Fitting a nanobody to a fungal MABP domain

How does a binder grip a surface that is part greasy and part charged? The target, an MABP domain-containing protein from Polyporales, offers strands carrying small polar and hydrophobic side chains, bordered by loops rich in charges. Covering such a site displaces water, so buried polar groups need new partners. All structures and binding effects here come from computation, not from laboratory measurement.

The target: MPWFSNIEVHYGTEQSQAPPGRLLEIKGGNDDINAGFGGKYVWLVPVKTNVHADALSSLSIAIQSKEDPTKQDLAAGAGGDYRYIVLALRDPAKITALGLLRSSDPREVPEGWNGSTEDINKGRKGDYLYLVWKSE

The starting nanobody: EVQLAESGGGLVEPGGSLRLSCAASGRIFGIFIMGWGRQAPGKQRELVATINGRGFALYVDSVKGRFTISRDNAKNTVYLQMNSLKPEDTAVYYCNALETGEGPKGDESWGQGTQVTVSS

Predicted complex (target, then binder):
Amino acid sequence: MPWFSNIEVHYGTEQSQAPPGRLLEIKGGNDDINAGFGGKYVWLVPVKTNVHADALSSLSIAIQSKEDPTKQDLAAGAGGDYRYIVLALRDPAKITALGLLRSSDPREVPEGWNGSTEDINKGRKGDYLYLVWKSE
Amino acid sequence: EVQLAESGGGLVEPGGSLRLSCAASGRIFGIFIMGWGRQAPGKQRELVATINGRGFALYVDSVKGRFTISRDNAKNTVYLQMNSLKPEDTAVYYCNALETGEGPKGDESWGQGTQVTVSS
């Protein structure tokens, strides 16, 4: 199974611009990170790799008031805090599947998914939104 | 700058238990993932357990089921409960933190280490 070396952030002004290969919400829900917040459409596209040393092992979310121009904002055009993915490669267990989890329950982790970020929507209204993964 | 202070190391018999603690201080705002590494004599340091802000933990196979990492976000403290200790667990154990860095990847910080010796 391929691993992932990166997650690209793709923007759009309408749903028809959603890129192929984007992360899907695992229960069939909305895959736009920014849905309901009045900004750009924001989709995530994982970049595959066959090189174990380049493979991501875990993810986190940085939420901050200052813009960081070296990073891509998950909340583009929505106002409020900037939200960034932080990538980690340092663990021997590597991510083999990625998805989005949109939930009204802050503790939801579906069976078979063994990793999750913090809530991408922390500090703004809406469902809890997580990047989730399977790792081996 | 982040400072990481480990405690709880010591000498223990095989099968015994120890609990390590690590408190983070200083510029703690940028810490997103905490963890523990260890370095045995003559070997490279290896990361054995990590935990993110939501409480999801990763372990290397050699410690799964025996070690448990936990985190108290209010105290910026991470713990490693080590059970069923074996002589091969003998190492200096280092606290680890992943901080915000340039670009999408984080920067690592390491503590000074605490010695764990498992011997009869």

Numbering is sequential along each chain, with no antibody scheme. Each mutant is compared with the template, the best design so far.

1. Tighter, looser or the same: R to I at position 54 with F to D at 56, both in CDR2? Far looser, by prediction. The binder's R54 hydrogen-bonds to target S116 and the backbone of P106 and E108, while its F56 rests on target V109 and N114 through S116. The mutant finds no reliable placement, plausibly because isoleucine lacks arginine's hydrogen-bond donors and aspartate lacks the ring.

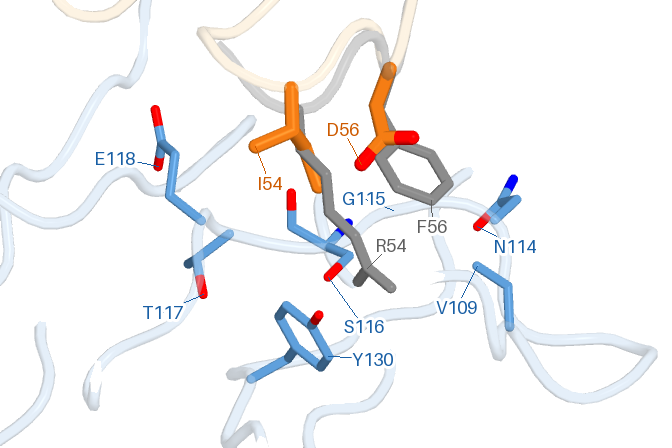
R to I at 54 and F to D at 56 on the template's pose, with old side chains gray, new ones orange and target residues, including V109, S116 and Y130, blue. Throughout, dashed lines are the polar contacts of just the one model drawn; the description keeps to bonds found in a majority of the models.

2. True or false: N to G at position 52, in CDR2, would outperform the template? False, it is predicted to fall far short. The binder's N52 hydrogen-bonds to the backbone of target S116. Glycine removes that amide and adds flexibility, which may explain why this substitution alone leaves no dependable binding mode.

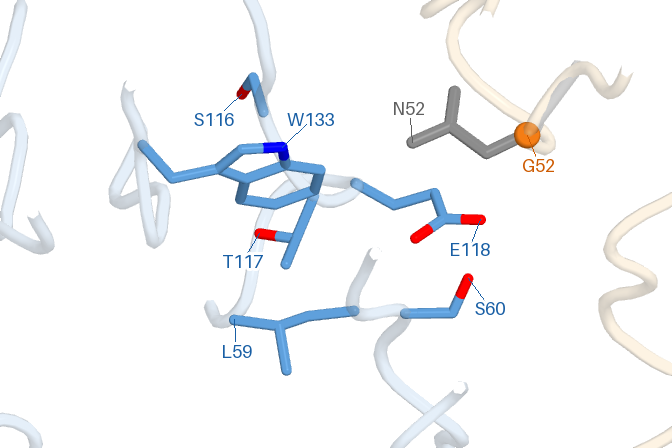
N to G at 52 on the template's pose, near target S116, T117 and E118.

3. Suppose we introduce I to N at position 33 in CDR1, with L to E at 98 and G to Y at 101 in CDR3: what happens? Predicted binding weakens sharply. In the template, I33 grazes target R90, L98 lies against it, and G101's backbone bonds to target K71. With no convincing model of the mutant complex, the blame cannot be divided.

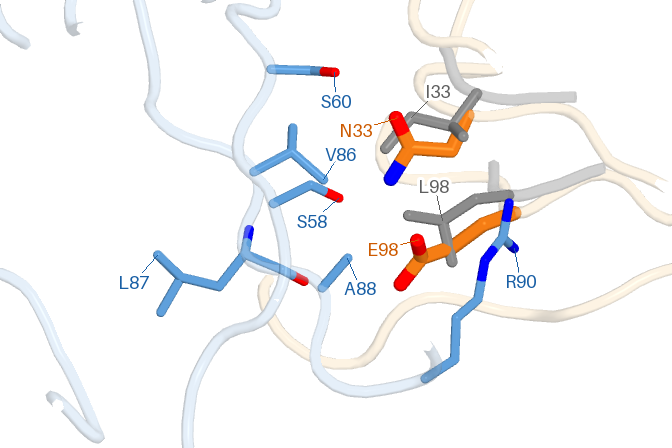
L to E at 98 and I to N at 33 on the template's pose, near target A88 and R90.

4. What is the effect of F to S at position 32 in CDR1 plus L to A at 98 in CDR3? Negative, and strongly so in the prediction. The binder's F32 covers target S60, A62 and V86, and its L98 meets R90. Both replacements strip away nonpolar surface, a likely reason the complex becomes uncertain.

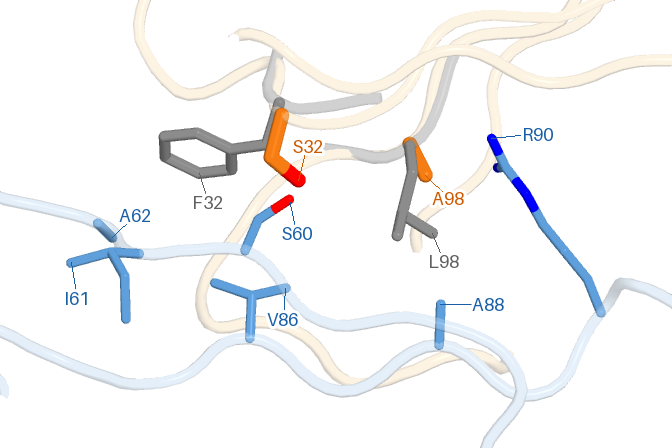
F to S at 32 and L to A at 98 on the template's pose, near target S60, V86 and R90.

5. Do F to I at position 56 and L to N at 58 in CDR2, with E to D at 102 in CDR3, improve, impair or maintain binding? They likely impair it badly. No trustworthy pose emerges. The binder's L58 touches target D91 and its E102 only brushes K71, so losing F56's broad ring is the main suspect, though unproven.

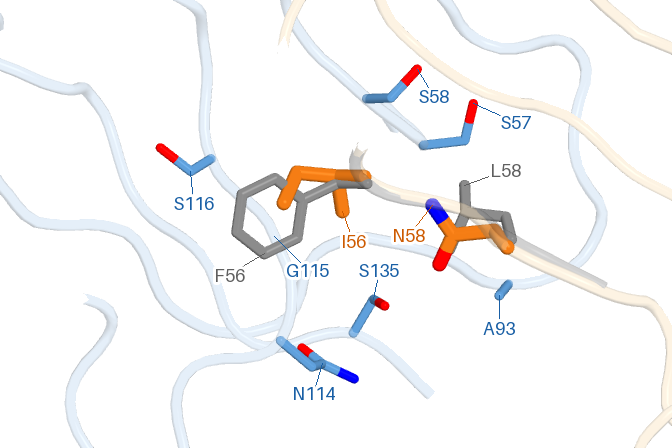
F to I at 56 and L to N at 58 on the template's pose, near target N114, G115 and S116.

6. What is the verdict on N to G at position 52, joined by G to D at 103 and P to I at 104 in CDR3? Much looser, the prediction says, with no settled placement. The template's G103 bonds through its backbone to target T70 and K71, and its P104 to L87. Since the substitution at 52 is damaging alone, we learn little about the others.

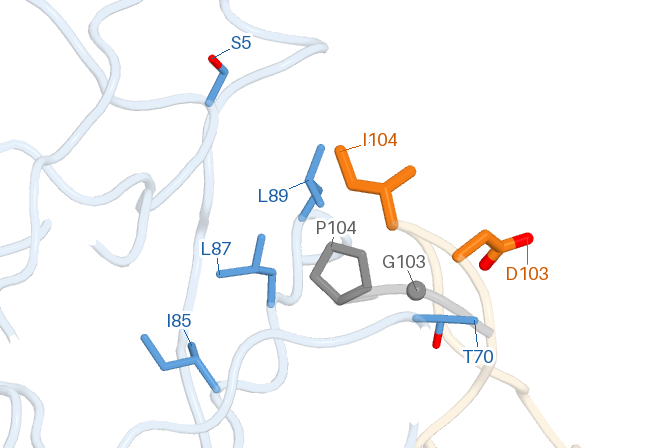
P to I at 104 and G to D at 103 on the template's pose, near target T70, L87 and L89.

7. True or false: K to Y at position 105, in CDR3, would beat the template? True, it is predicted to bind better. Lysine contacts target L89, whereas tyrosine spans L87 and L89. An aromatic face probably suits these leucines better than a flexible, charged chain. This mutant becomes the template.

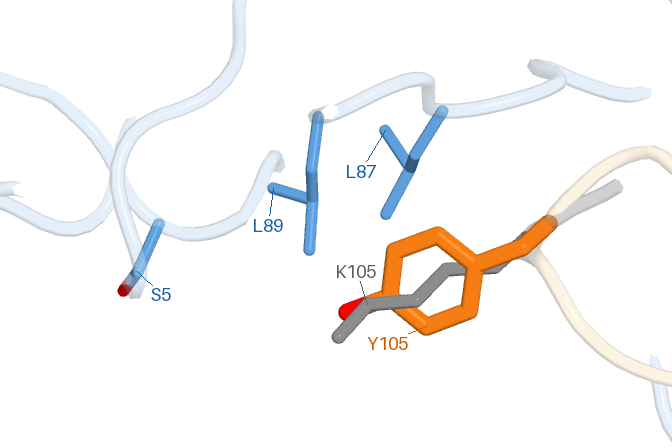
K to Y at 105, beside target S5, L87 and L89.

8. What if we make L to N at position 58 in CDR2, with T to D at 100 and Y to D at 105 in CDR3? Binding would probably weaken greatly, and the mutant cannot be placed reliably. The binder's L58 touches target D91 and its T100 has no lasting partner. Aspartate at 105 would put a charge against the target's leucines, a plausible cost.

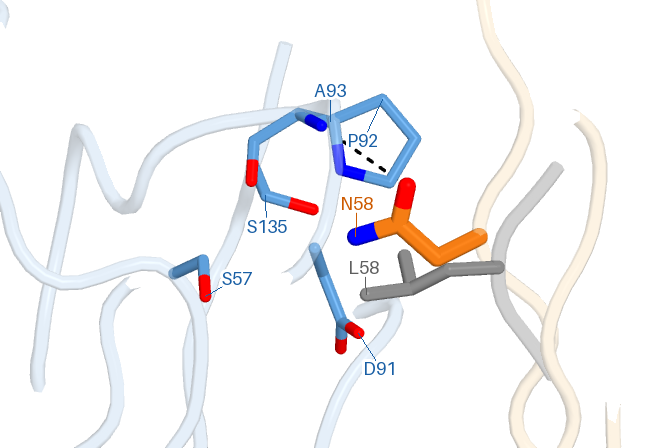
L to N at 58, near target D91, P92 and A93.

9. What is the effect, of I to N at position 33 in CDR1 with G to A at 106 in CDR3? Positive, by a large predicted margin. Glancing contacts become hydrogen bonds: the binder's N33 to target R90, and its A106 backbone to that of L87. Alanine may steady the loop, though neither substitution is isolated. The binder's E108 loses its salt bridge to R90, yet both substitutions carry forward, which suggests N33 was not what sank mutant 3.

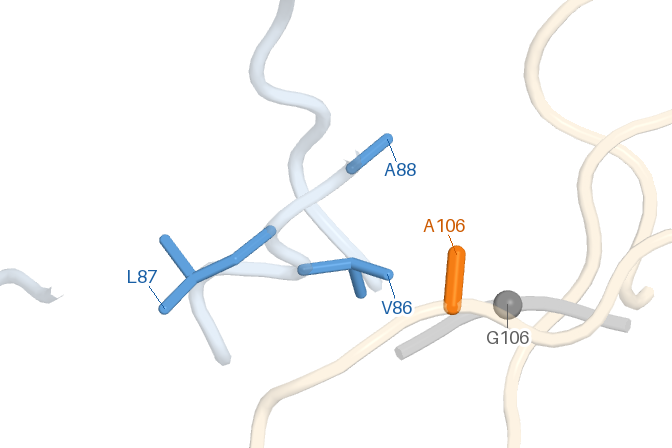
G to A at 106, beside target V86, L87 and A88.

10. Is L to K at position 58, in CDR2, likely to improve, impair or maintain binding? It likely maintains it. The leucine now only skims target D91 and N114. Lysine reaches a hydrogen bond with target S135, perhaps worth little in competition with water. The template stays.

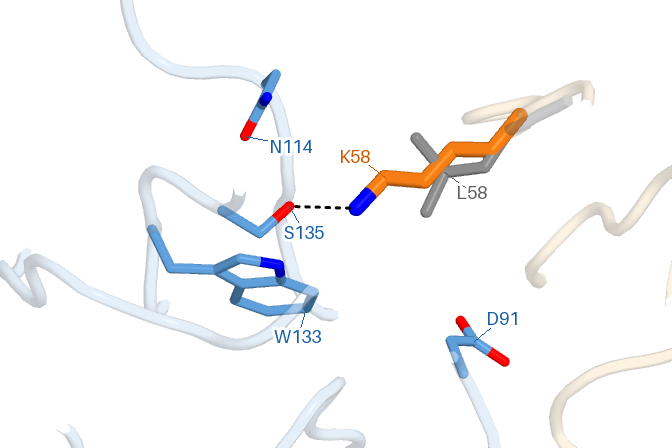
L to K at 58, near target D91, N114 and S135.

11. Tighter, looser or the same with F to D at position 29, in CDR1? About the same, by prediction. Neither side chain holds a contact with the target, which probably explains why so drastic a change passes quietly. It is not kept.

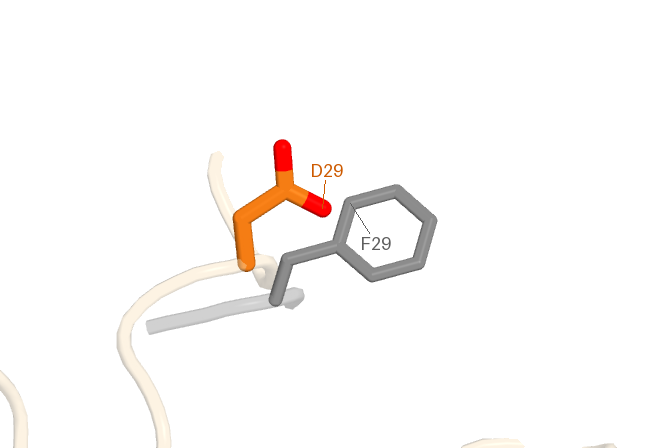
F to D at 29, with no target residue close enough to draw.

12. True or false: G to N at position 53 and A to T at 57 in CDR2, with D to I at 107 in CDR3, would outperform the template? True, predicted binding improves. Glycine offers target E118 only a backbone hydrogen bond, while asparagine both bonds to it and nestles against it. Positions 57 and 107 stay out of steady contact, but the binder's T100 gains target A62 and V86 as its F32 leaves A62. Credit cannot be apportioned, and all three substitutions enter the template.

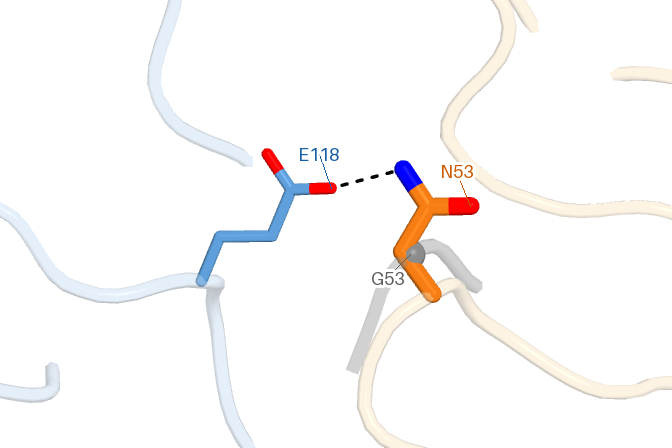
G to N at 53, beside target E118.

13. Suppose L to K at position 58 comes with E to Q at 99 in CDR3: what follows? Probably little change at all. Lysine trades leucine's contact with target D91 for N114 and a hydrogen bond to S135, while position 99 has no regular partner either way. The template stands.

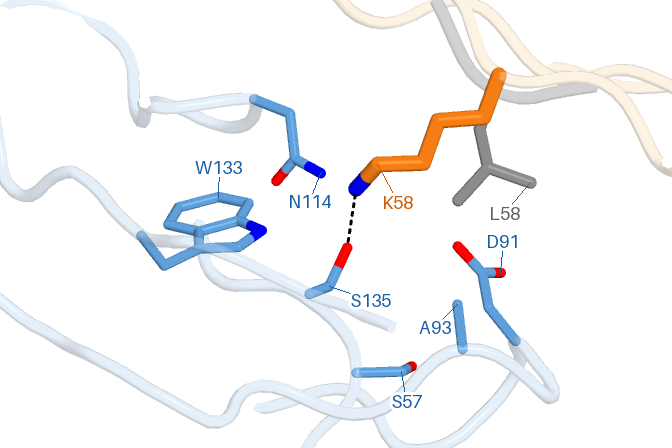
L to K at 58, among target D91, N114 and S135.

14. What comes of R to V at position 54 in CDR2, with T to R at 100 and E to W at 108 in CDR3? Negative, heavily so by prediction, with no credible pose. Valine cannot supply the binder's R54 hydrogen bonds. Bulkier residues may also crowd the spots where its T100 meets target A62 and V86 and its E108 meets R90.

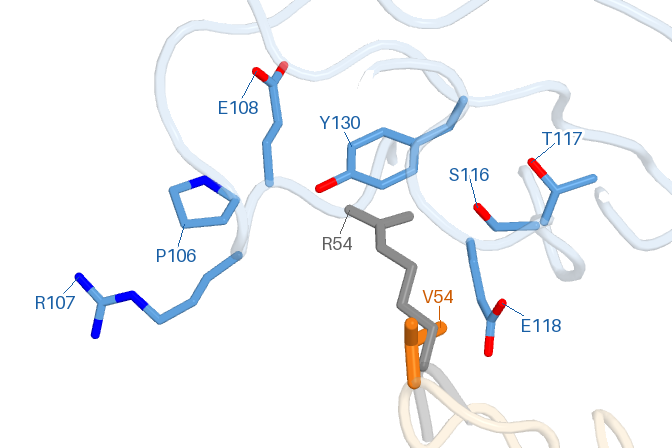
R to V at 54 on the template's pose, near target P106, E108, S116 and Y130.

15. Do T to P at position 100, Y to V at 105 and E to T at 108, all in CDR3, improve, impair or maintain binding? They likely impair it severely. Proline keeps target V86 but loses A62, valine scarcely reaches L87 and L89, and threonine only brushes R90. The shorter side chains seem to leave the surface poorly covered.

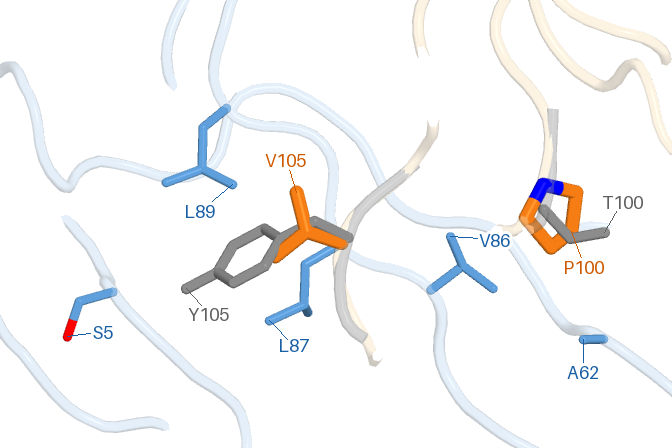
Y to V at 105 and T to P at 100, near target A62, V86, L87 and L89.

16. What is the verdict on N to G at position 53 with F to S at 56, in CDR2? Far looser, as modelled. Glycine loses the hydrogen bond to target E118, and serine merely grazes N114 where the ring covered V109 through to S116's stretch of strand. Earlier templates manage with G53, so the missing ring is the likelier cause.

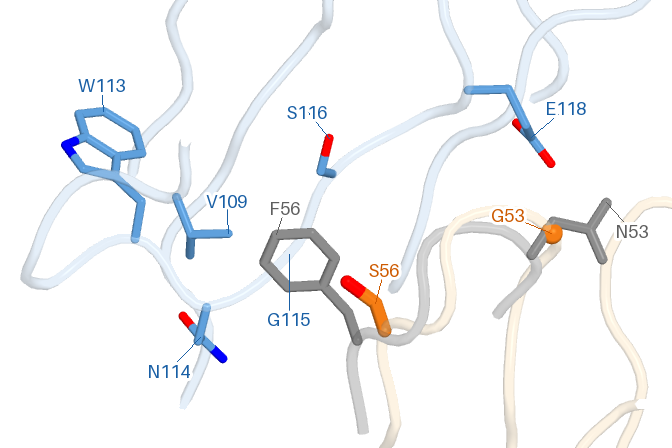
F to S at 56 and N to G at 53, near target V109, N114, S116 and E118.

17. True or false: N to I at position 96 with Y to W at 105, in CDR3, would beat the template? False, it is expected to underperform. Tryptophan keeps target L87 and L89 and adds L56. But isoleucine drops the hydrogen bond to target R90, and the binder's N33 loses its own, which may outweigh the extra packing.

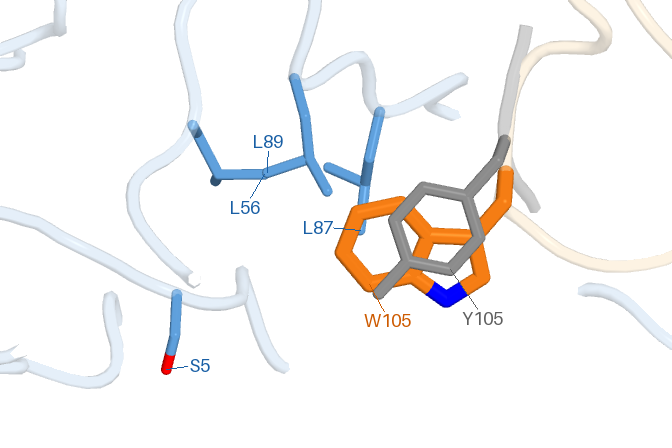
Y to W at 105, against target L56, L87 and L89.

18. What happens with L to I at position 98 and Y to M at 105, in CDR3? Binding would probably weaken drastically, and no clear pose survives. The binder's L98 lies on target R90 and its Y105 on L87 and L89. Both replacements are hydrophobic, so shape may matter, but the contacts cannot settle it.

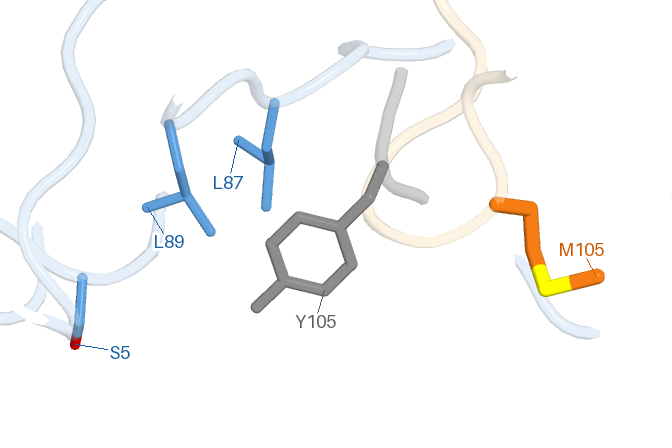
Y to M at 105 on the template's pose, near target S5, L87 and L89.

The best design is mutant 12, which carries N33, N53, T57, Y105, A106 and I107. It is predicted to bind far better than the start, with a confidently modelled interface.

Its sequence: EVQLAESGGGLVEPGGSLRLSCAASGRIFGIFNMGWGRQAPGKQRELVATINNRGFTLYVDSVKGRFTISRDNAKNTVYLQMNSLKPEDTAVYYCNALETGEGPYAIESWGQGTQVTVSS

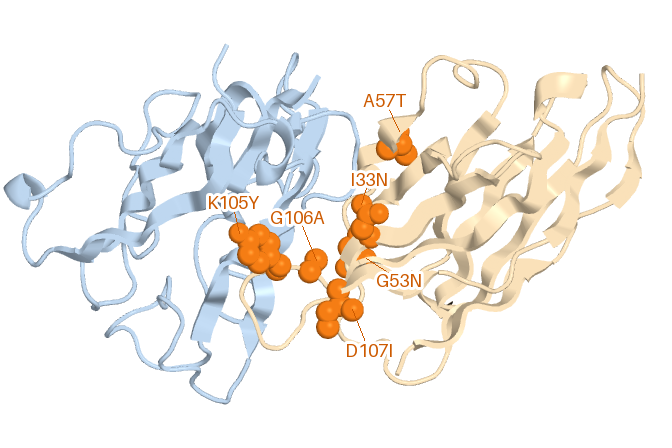
The final complex, target pale blue and binder pale orange, with side chains that differ from the start as orange spheres.

What does this target want? In CDR2, the predictions favor N52 and R54 for hydrogen bonds around target S116, an aromatic F56 over V109 and N114 to S116, and N53 facing E118. Around target R90, they favor the binder's amides N33 and N96, with L98 alongside. Along the hydrophobic strand, they favor F32 and T100 over target V86, Y105 across L87 and L89, and backbone pairing from P104 and A106 to L87.

Binder positions 29, 58 and 99 appear to tolerate the changes seen in the neutral mutants. The predictions argue against glycine at 52, nonpolar residues at 54 or 96, and giving up the rings at 32, 56 or 105, although only the first of these warnings rests on a lone substitution.